Engineer: The target is a bacterial YCII-related domain-containing protein, and the binder is a nanobody.

Target sequence: MKNFVLLLRVNTNMDPGAFTDPREVADRAKWLEDVKEKGIVKNLGGTMPPIPPMATTIFADGSVKEGPFKEVEHFLTGFLIIEVEDLEAAKKIAATNPILVAGGSVEIREILLR

Starting nanobody: QLQLVESGGGLVQAGGSLRLSCTASGSSDGMGWFRQGPGKEREFVAYIDFNDGSIYYADSVKGRFTISRDNAKNTLYLQMNSLKSEDTAVYYCAAYMHSLIGGAVWGKGTRVTVSS

Predicted starting complex, target first:
Amino acid sequence: MKNFVLLLRVNTNMDPGAFTDPREVADRAKWLEDVKEKGIVKNLGGTMPPIPPMATTIFADGSVKEGPFKEVEHFLTGFLIIEVEDLEAAKKIAATNPILVAGGSVEIREILLR
Amino acid sequence: QLQLVESGGGLVQAGGSLRLSCTASGSSDGMGWFRQGPGKEREFVAYIDFNDGSIYYADSVKGRFTISRDNAKNTLYLQMNSLKSEDTAVYYCAAYMHSLIGGAVWGKGTRVTVSS
């Protein structure tokens, strides 16, 4: 068994209307409940609002940019850690996340165990 | 499921005031206002963290706008004073909660037009 972090990102240019539908909200809630029911959640993680005073990026030259890291048009807005057998199993879990239908992304990273 | 409905937008002369409202159908961990002006990207305006009471403002609105909450009515307010033409935008209410990991829940927006 291996630990994977799922890094949830939204597109900076996403139309706000994409997330106003109560069905879309319900789908996000159901996804998390379904994942919890599988008994694979290692850490529930949380939501990281992209509010500039709540986030900052510090660069090697010492410069500071307020807000989440936005170098690639998507910024982090949430995470969780799951425990599954391998990357293929992690991909199957992540591929069902409704953020993908909304134009976001899920980055999957293995966390080295001791 | 959580729904957000904004109201209070309209046409106002520069130097005037408006109060926006956002009624939530349920609870969240924080709520705020964003806006999108013509031809511009959406930008942060104001936010309240409901867990510790912290309040945040964009520099462009500090001293002119006040965010507040009425818990009994489950309603978020944005009092906008000393309005400028640069404040012309669609204003969106957003909510964040840990039970919906990732992204905000958004309202449909309310239009504010500031005329000179």

What is the site like?

Analyst: It is largely hydrophobic. With sequential numbering along each chain, the binder's CDR3 loop, including positions 96 to 105, lies against target V25, L32, F79 and others, and hydrogen-bonds to target R28 and T47. Binder F34, F44, Y47 and Y56 cover the target stretch from I51 to M54. All structures and binding effects here come from computation rather than measurement.

Engineer: The starting nanobody is our template, the design to beat. What do Y96M, M97Q and G103T do together?

Analyst: They are expected to reduce affinity. In the template, the Y96 ring rests on target T47, P49 and P50, while the backbones of binder M97 and G103 bond to target T47 and R28, respectively. The variant cannot be placed reliably, and no single mutation can be blamed.

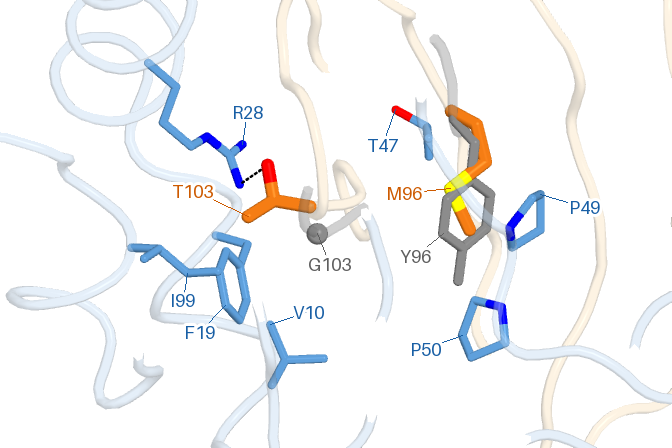
Y96M and G103T near target F19, R28, T47, P49 and P50, with old side chains gray, new ones orange and target residues blue. Only one of the repeated predictions is pictured each time, with dashes for its possible hydrogen bonds; the description keeps to bonds found in a majority of the models.

Engineer: And A104P alone?

Analyst: Predicted affinity falls. Binder A104 makes a backbone hydrogen bond to target R28. Proline restricts the backbone, which may not suit this version of the loop, but the new contacts are unknown.

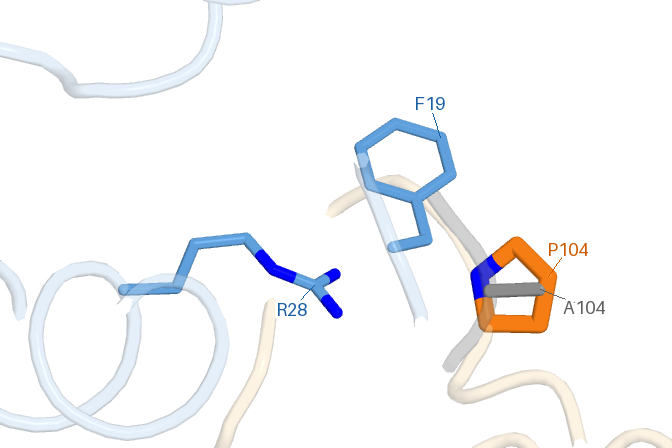
A104P beside target F19 and R28.

Engineer: What about G102L?

Analyst: It is expected to reduce affinity. Binder G102 only grazes target L8, R28, T47, T77 and G78. Leucine might fit poorly there, though no dependable binding geometry emerges to show it.

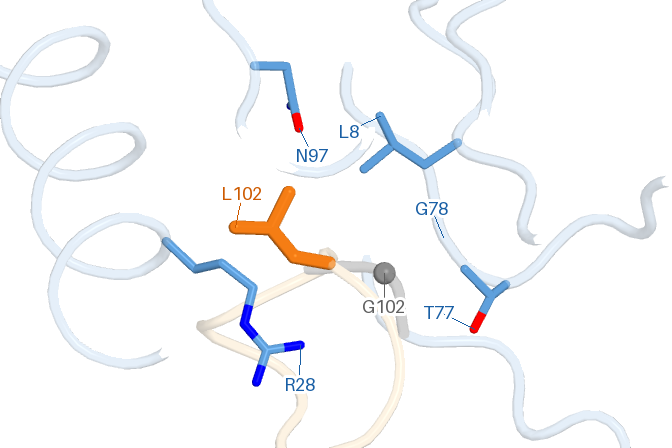
G102L among target L8, R28, T77 and G78.

Engineer: How about Y56P, I101Q and G102N?

Analyst: Lower affinity is expected. The mutations remove a ring from target P53 and M54, make a hydrophobic contact with target L32, G78 and F79 polar, and replace the flexible glycine. Any could matter, and the variant's placement is uncertain.

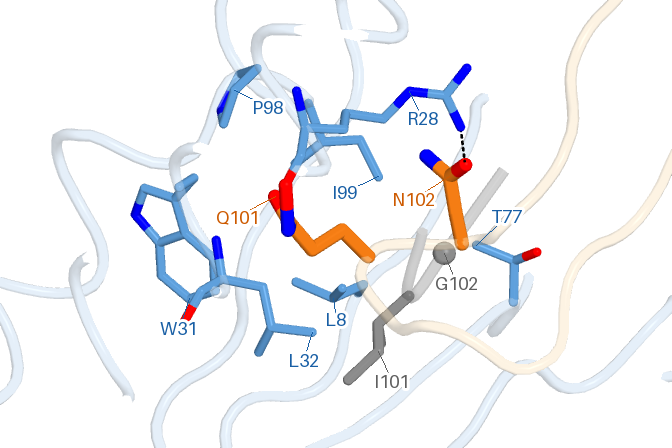
I101Q and G102N with target L8, R28, W31 and L32.

Engineer: What does G102V do?

Analyst: Predicted affinity is about unchanged, so the template stays. What replaces glycine's light contacts is unresolved, but the result cautions against assuming that only glycine fits.

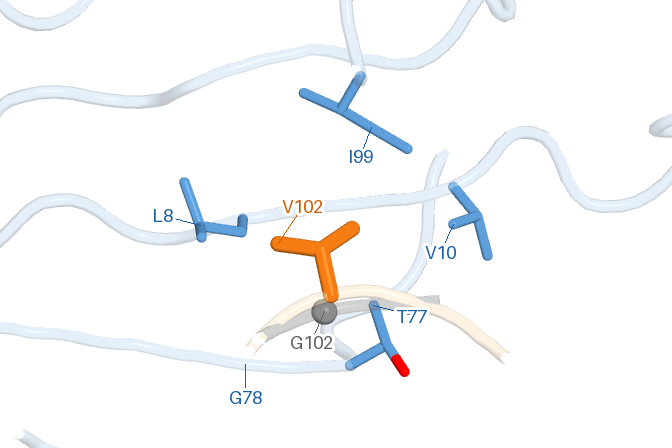
G102V near target L8, V10, T77 and G78.

Engineer: And G102K?

Analyst: That mutation is expected to reduce affinity. Lysine and leucine both reach farther than valine, so length may matter, and a positive charge near target R28 could add a penalty. Without a trustworthy pose, both ideas remain inferences.

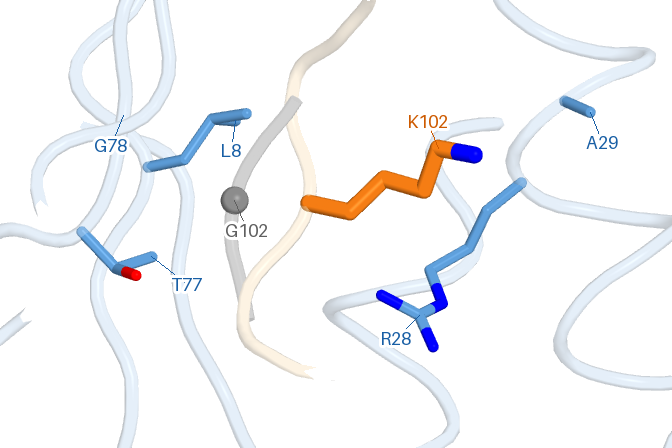
G102K with target L8, R28, A29 and T77.

Engineer: Suppose we combine Y56N, G102T and G103D.

Analyst: Modelled affinity drops. The ring against target P53 and M54 goes, as do both glycines near target R28. Aspartate could in principle pair with that arginine, but the predicted complex is too uncertain to show such a pair.

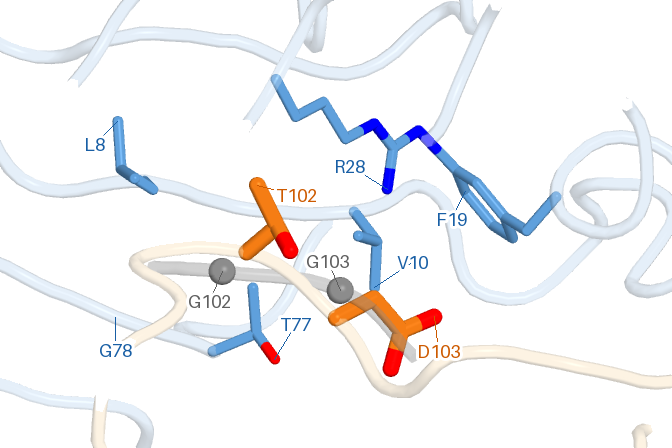
G102T and G103D near target F19, R28, T77 and G78.

Engineer: What about I55T, around CDR2?

Analyst: It is expected to leave affinity much the same. Neither side chain touches the target consistently, which probably explains the tolerance. Binder I101 picks up target G46, but the mutation is not kept.

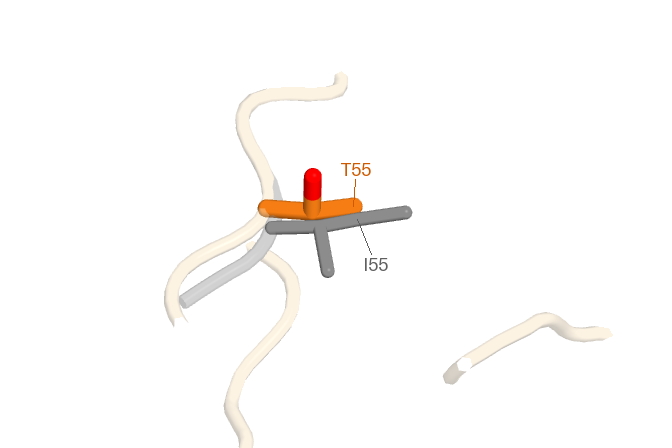
I55T, with no target residue close enough to draw.

Engineer: Back in CDR3, what does M97S do?

Analyst: It is expected to enhance affinity, and this variant becomes the template. The backbone bond to target T47 persists, while binder I101 shifts from target L32 and G78 to G46 and L80. The smaller side chain may let the loop settle differently.

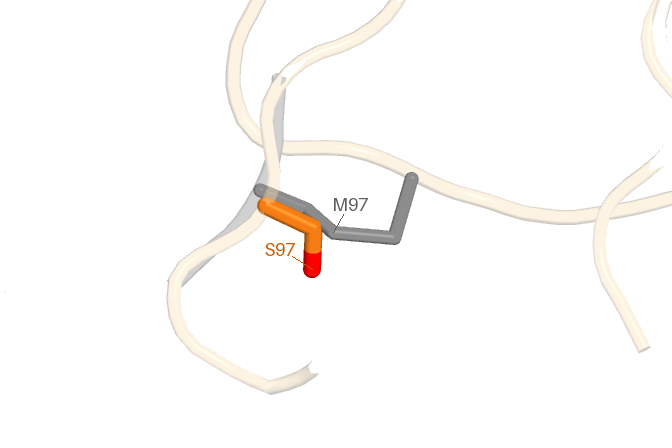
M97S, with no target residue within drawing range.

Engineer: On that template, how do H98Y, A104R and V105Y fare?

Analyst: They are expected to reduce affinity sharply. Binder H98 originally touches target G46 and bonds to the T47 backbone, while binder A104 bonds to target R28 and binder V105 meets target V25. Three larger residues, one positively charged, could crowd this area, but no reliable arrangement is predicted.

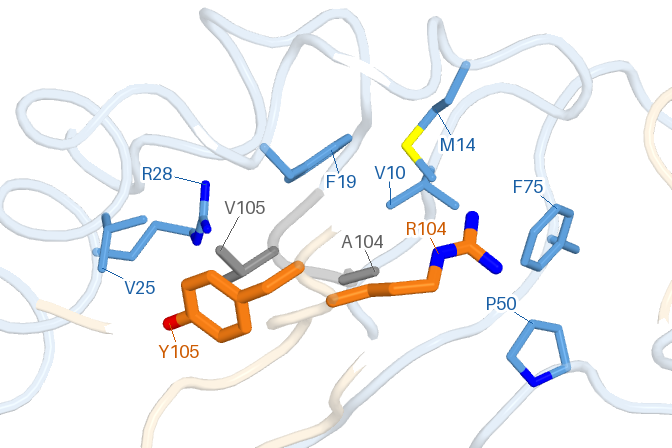
A104R and V105Y among target M14, F19, V25 and R28.

Engineer: And G103L by itself?

Analyst: Expected affinity declines, and the binding geometry is unclear. Glycine may permit the backbone shape that bonds to target R28. That would also fit the threonine and aspartate variants, although they carry other mutations.

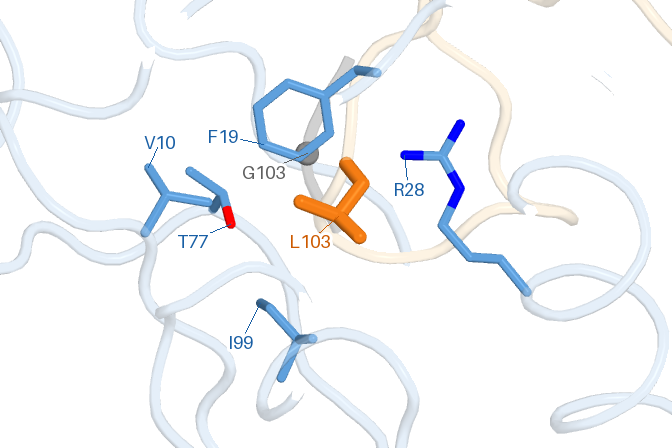
G103L near target V10, F19, R28 and T77.

Engineer: What about S97T, L100M and I101L?

Analyst: These conservative mutations are expected to reduce affinity. Binder T97 keeps the bond to target T47. Binder M100 still lies against target V25, R28 and A29 but lacks leucine's backbone bond to R28, and binder L101 keeps target G46 and L80 while losing L8 and F79. Shape seems to matter as well as hydrophobicity, though the three effects cannot be separated.

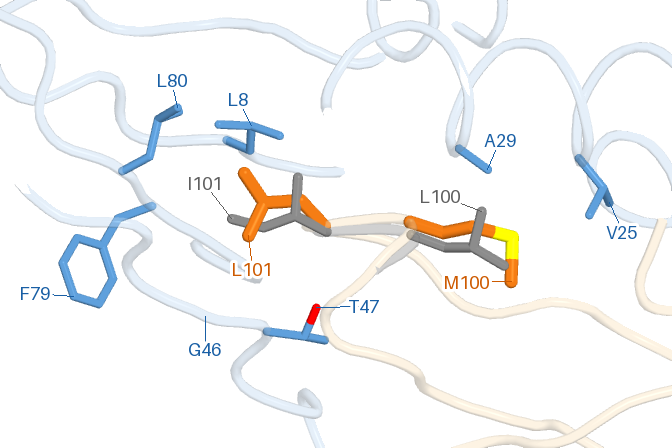
L100M and I101L with target L8, V25, A29, G46, F79 and L80.

Engineer: How do D49N, Y96W and A104P fare?

Analyst: They are expected to enhance affinity greatly, and all three join M97S in the template. Binder W96 keeps tyrosine's contacts with target T47, P49 and P50 and adds I51, plausibly because a broader ring covers more of this proline-rich loop. Binder P104 retains the bond to target R28 and gains nonpolar contact with F19. Binder position 49 has no stable contact before or after. Elsewhere, binder W106 gains target M14, and binder I101 loses target F79.

A104P alone lowers predicted affinity in the starting nanobody, so either its effect depends on context or the other mutations outweigh it. None can take sole credit.

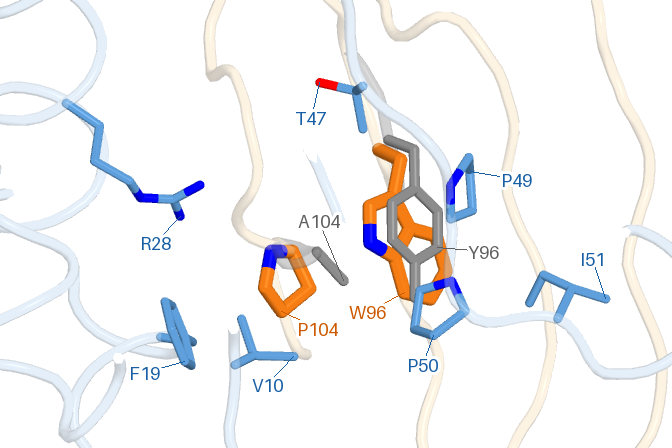
Y96W and A104P with target F19, R28, T47, P49, P50 and I51.

Engineer: From there, what about Y47N, Y56W and S97G?

Analyst: A large loss of affinity is predicted, with no credible pose. Binder Y47 covers target P49, I51 and M54, and binder Y56 covers target P53 and M54. Asparagine offers little nonpolar surface, tryptophan needs more room, and glycine may loosen the backbone that bonds to target T47. Any of these could contribute.

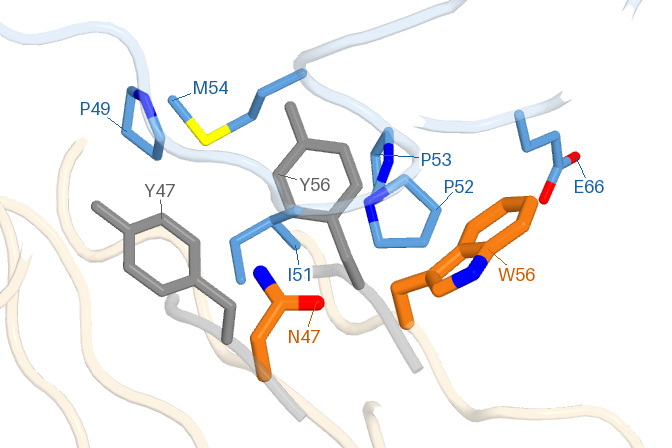
Y47N and Y56W beside target P49, I51, P53 and M54.

Engineer: What does S97H do?

Analyst: It is expected to reduce affinity. Serine's backbone bond to target T47 gives way to a glancing contact. Binder H98 loses its own bond to T47 and its contact with target G46, and binder W96 loses target I51. The ring probably displaces this stretch, and new contacts by binder Y56 and I101 apparently do not compensate.

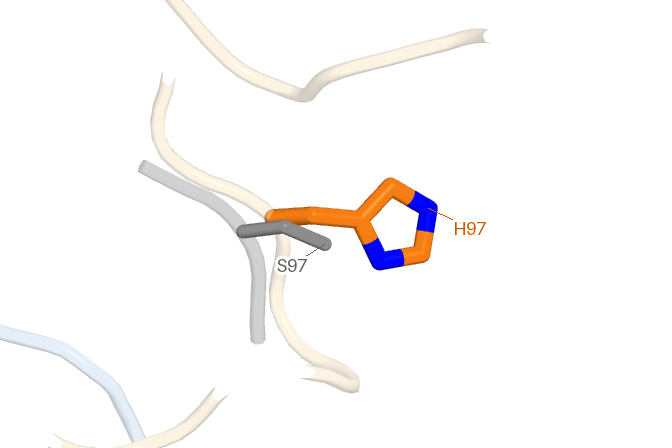
S97H, with no target residue near enough to show.

Engineer: And H98S?

Analyst: Little change in affinity is expected, so the template keeps histidine. Serine merely brushes target L32 and T47, giving up histidine's packing and hydrogen bond. Binder Y56 gains target I51 while binder W106 loses target M14. The contacts do not readily explain this tolerance.

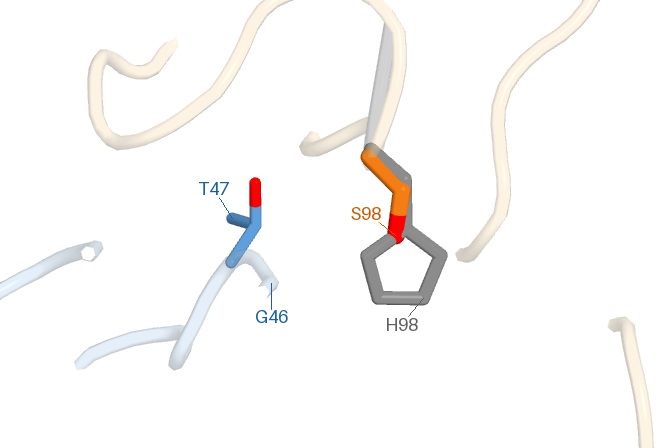
H98S beside target G46 and T47.

Engineer: What about S97I?

Analyst: Isoleucine is expected to reduce affinity substantially. The backbone bond to target T47 disappears, and binder E41, F44 and H98 lose target N13, P53 and G46, respectively, although binder Y92 gains target P16. Bulk branching close to the backbone may shift how the nanobody sits.

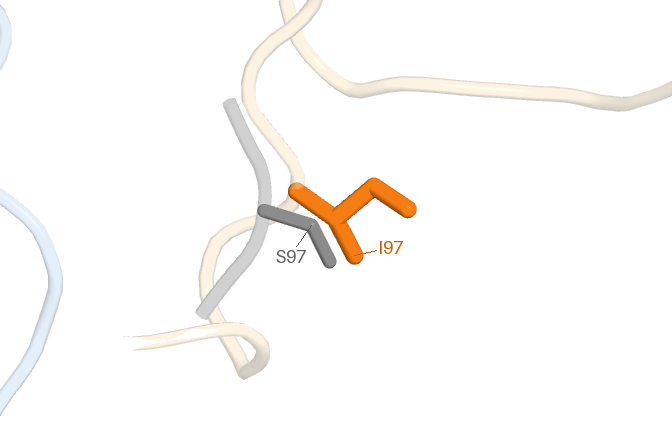
S97I, with no target residue close enough to appear.

Engineer: Which design is best overall?

Analyst: The one carrying D49N, Y96W, M97S and A104P. Together they are expected to enhance affinity greatly over the start, and the interface is predicted with moderate confidence.

Final nanobody: QLQLVESGGGLVQAGGSLRLSCTASGSSDGMGWFRQGPGKEREFVAYINFNDGSIYYADSVKGRFTISRDNAKNTLYLQMNSLKSEDTAVYYCAAWSHSLIGGPVWGKGTRVTVSS

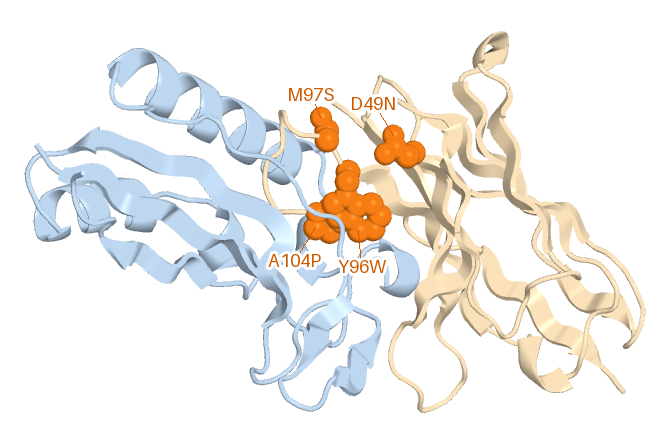
The whole final complex, with the target pale blue, the binder pale orange and side chains that differ from the start as orange spheres.

Engineer: So what does this target want from a binder?

Analyst: The predictions favor a CDR3 whose backbone bonds to target R28, T47 and T77, surrounded by well-fitted hydrophobic side chains. On the binder, that means a small serine at 97, the only improvement isolated, along with leucine at 100, isoleucine at 101 and glycine at 103. Tryptophan at 96 and proline at 104 are favored as a set with N49. Aromatic residues at binder 34, 44, 47 and 56 cover target I51 to M54, and binder W106 lies against target M14, P16 and F19, though none of these is varied alone.

Binder I55T, H98S and G102V each appear neutral. The predictions disfavor histidine or isoleucine at 97, long side chains at 102, leucine at 103, and the combinations that strip the rings from 47 or 56 or enlarge 98, 104 and 105 together.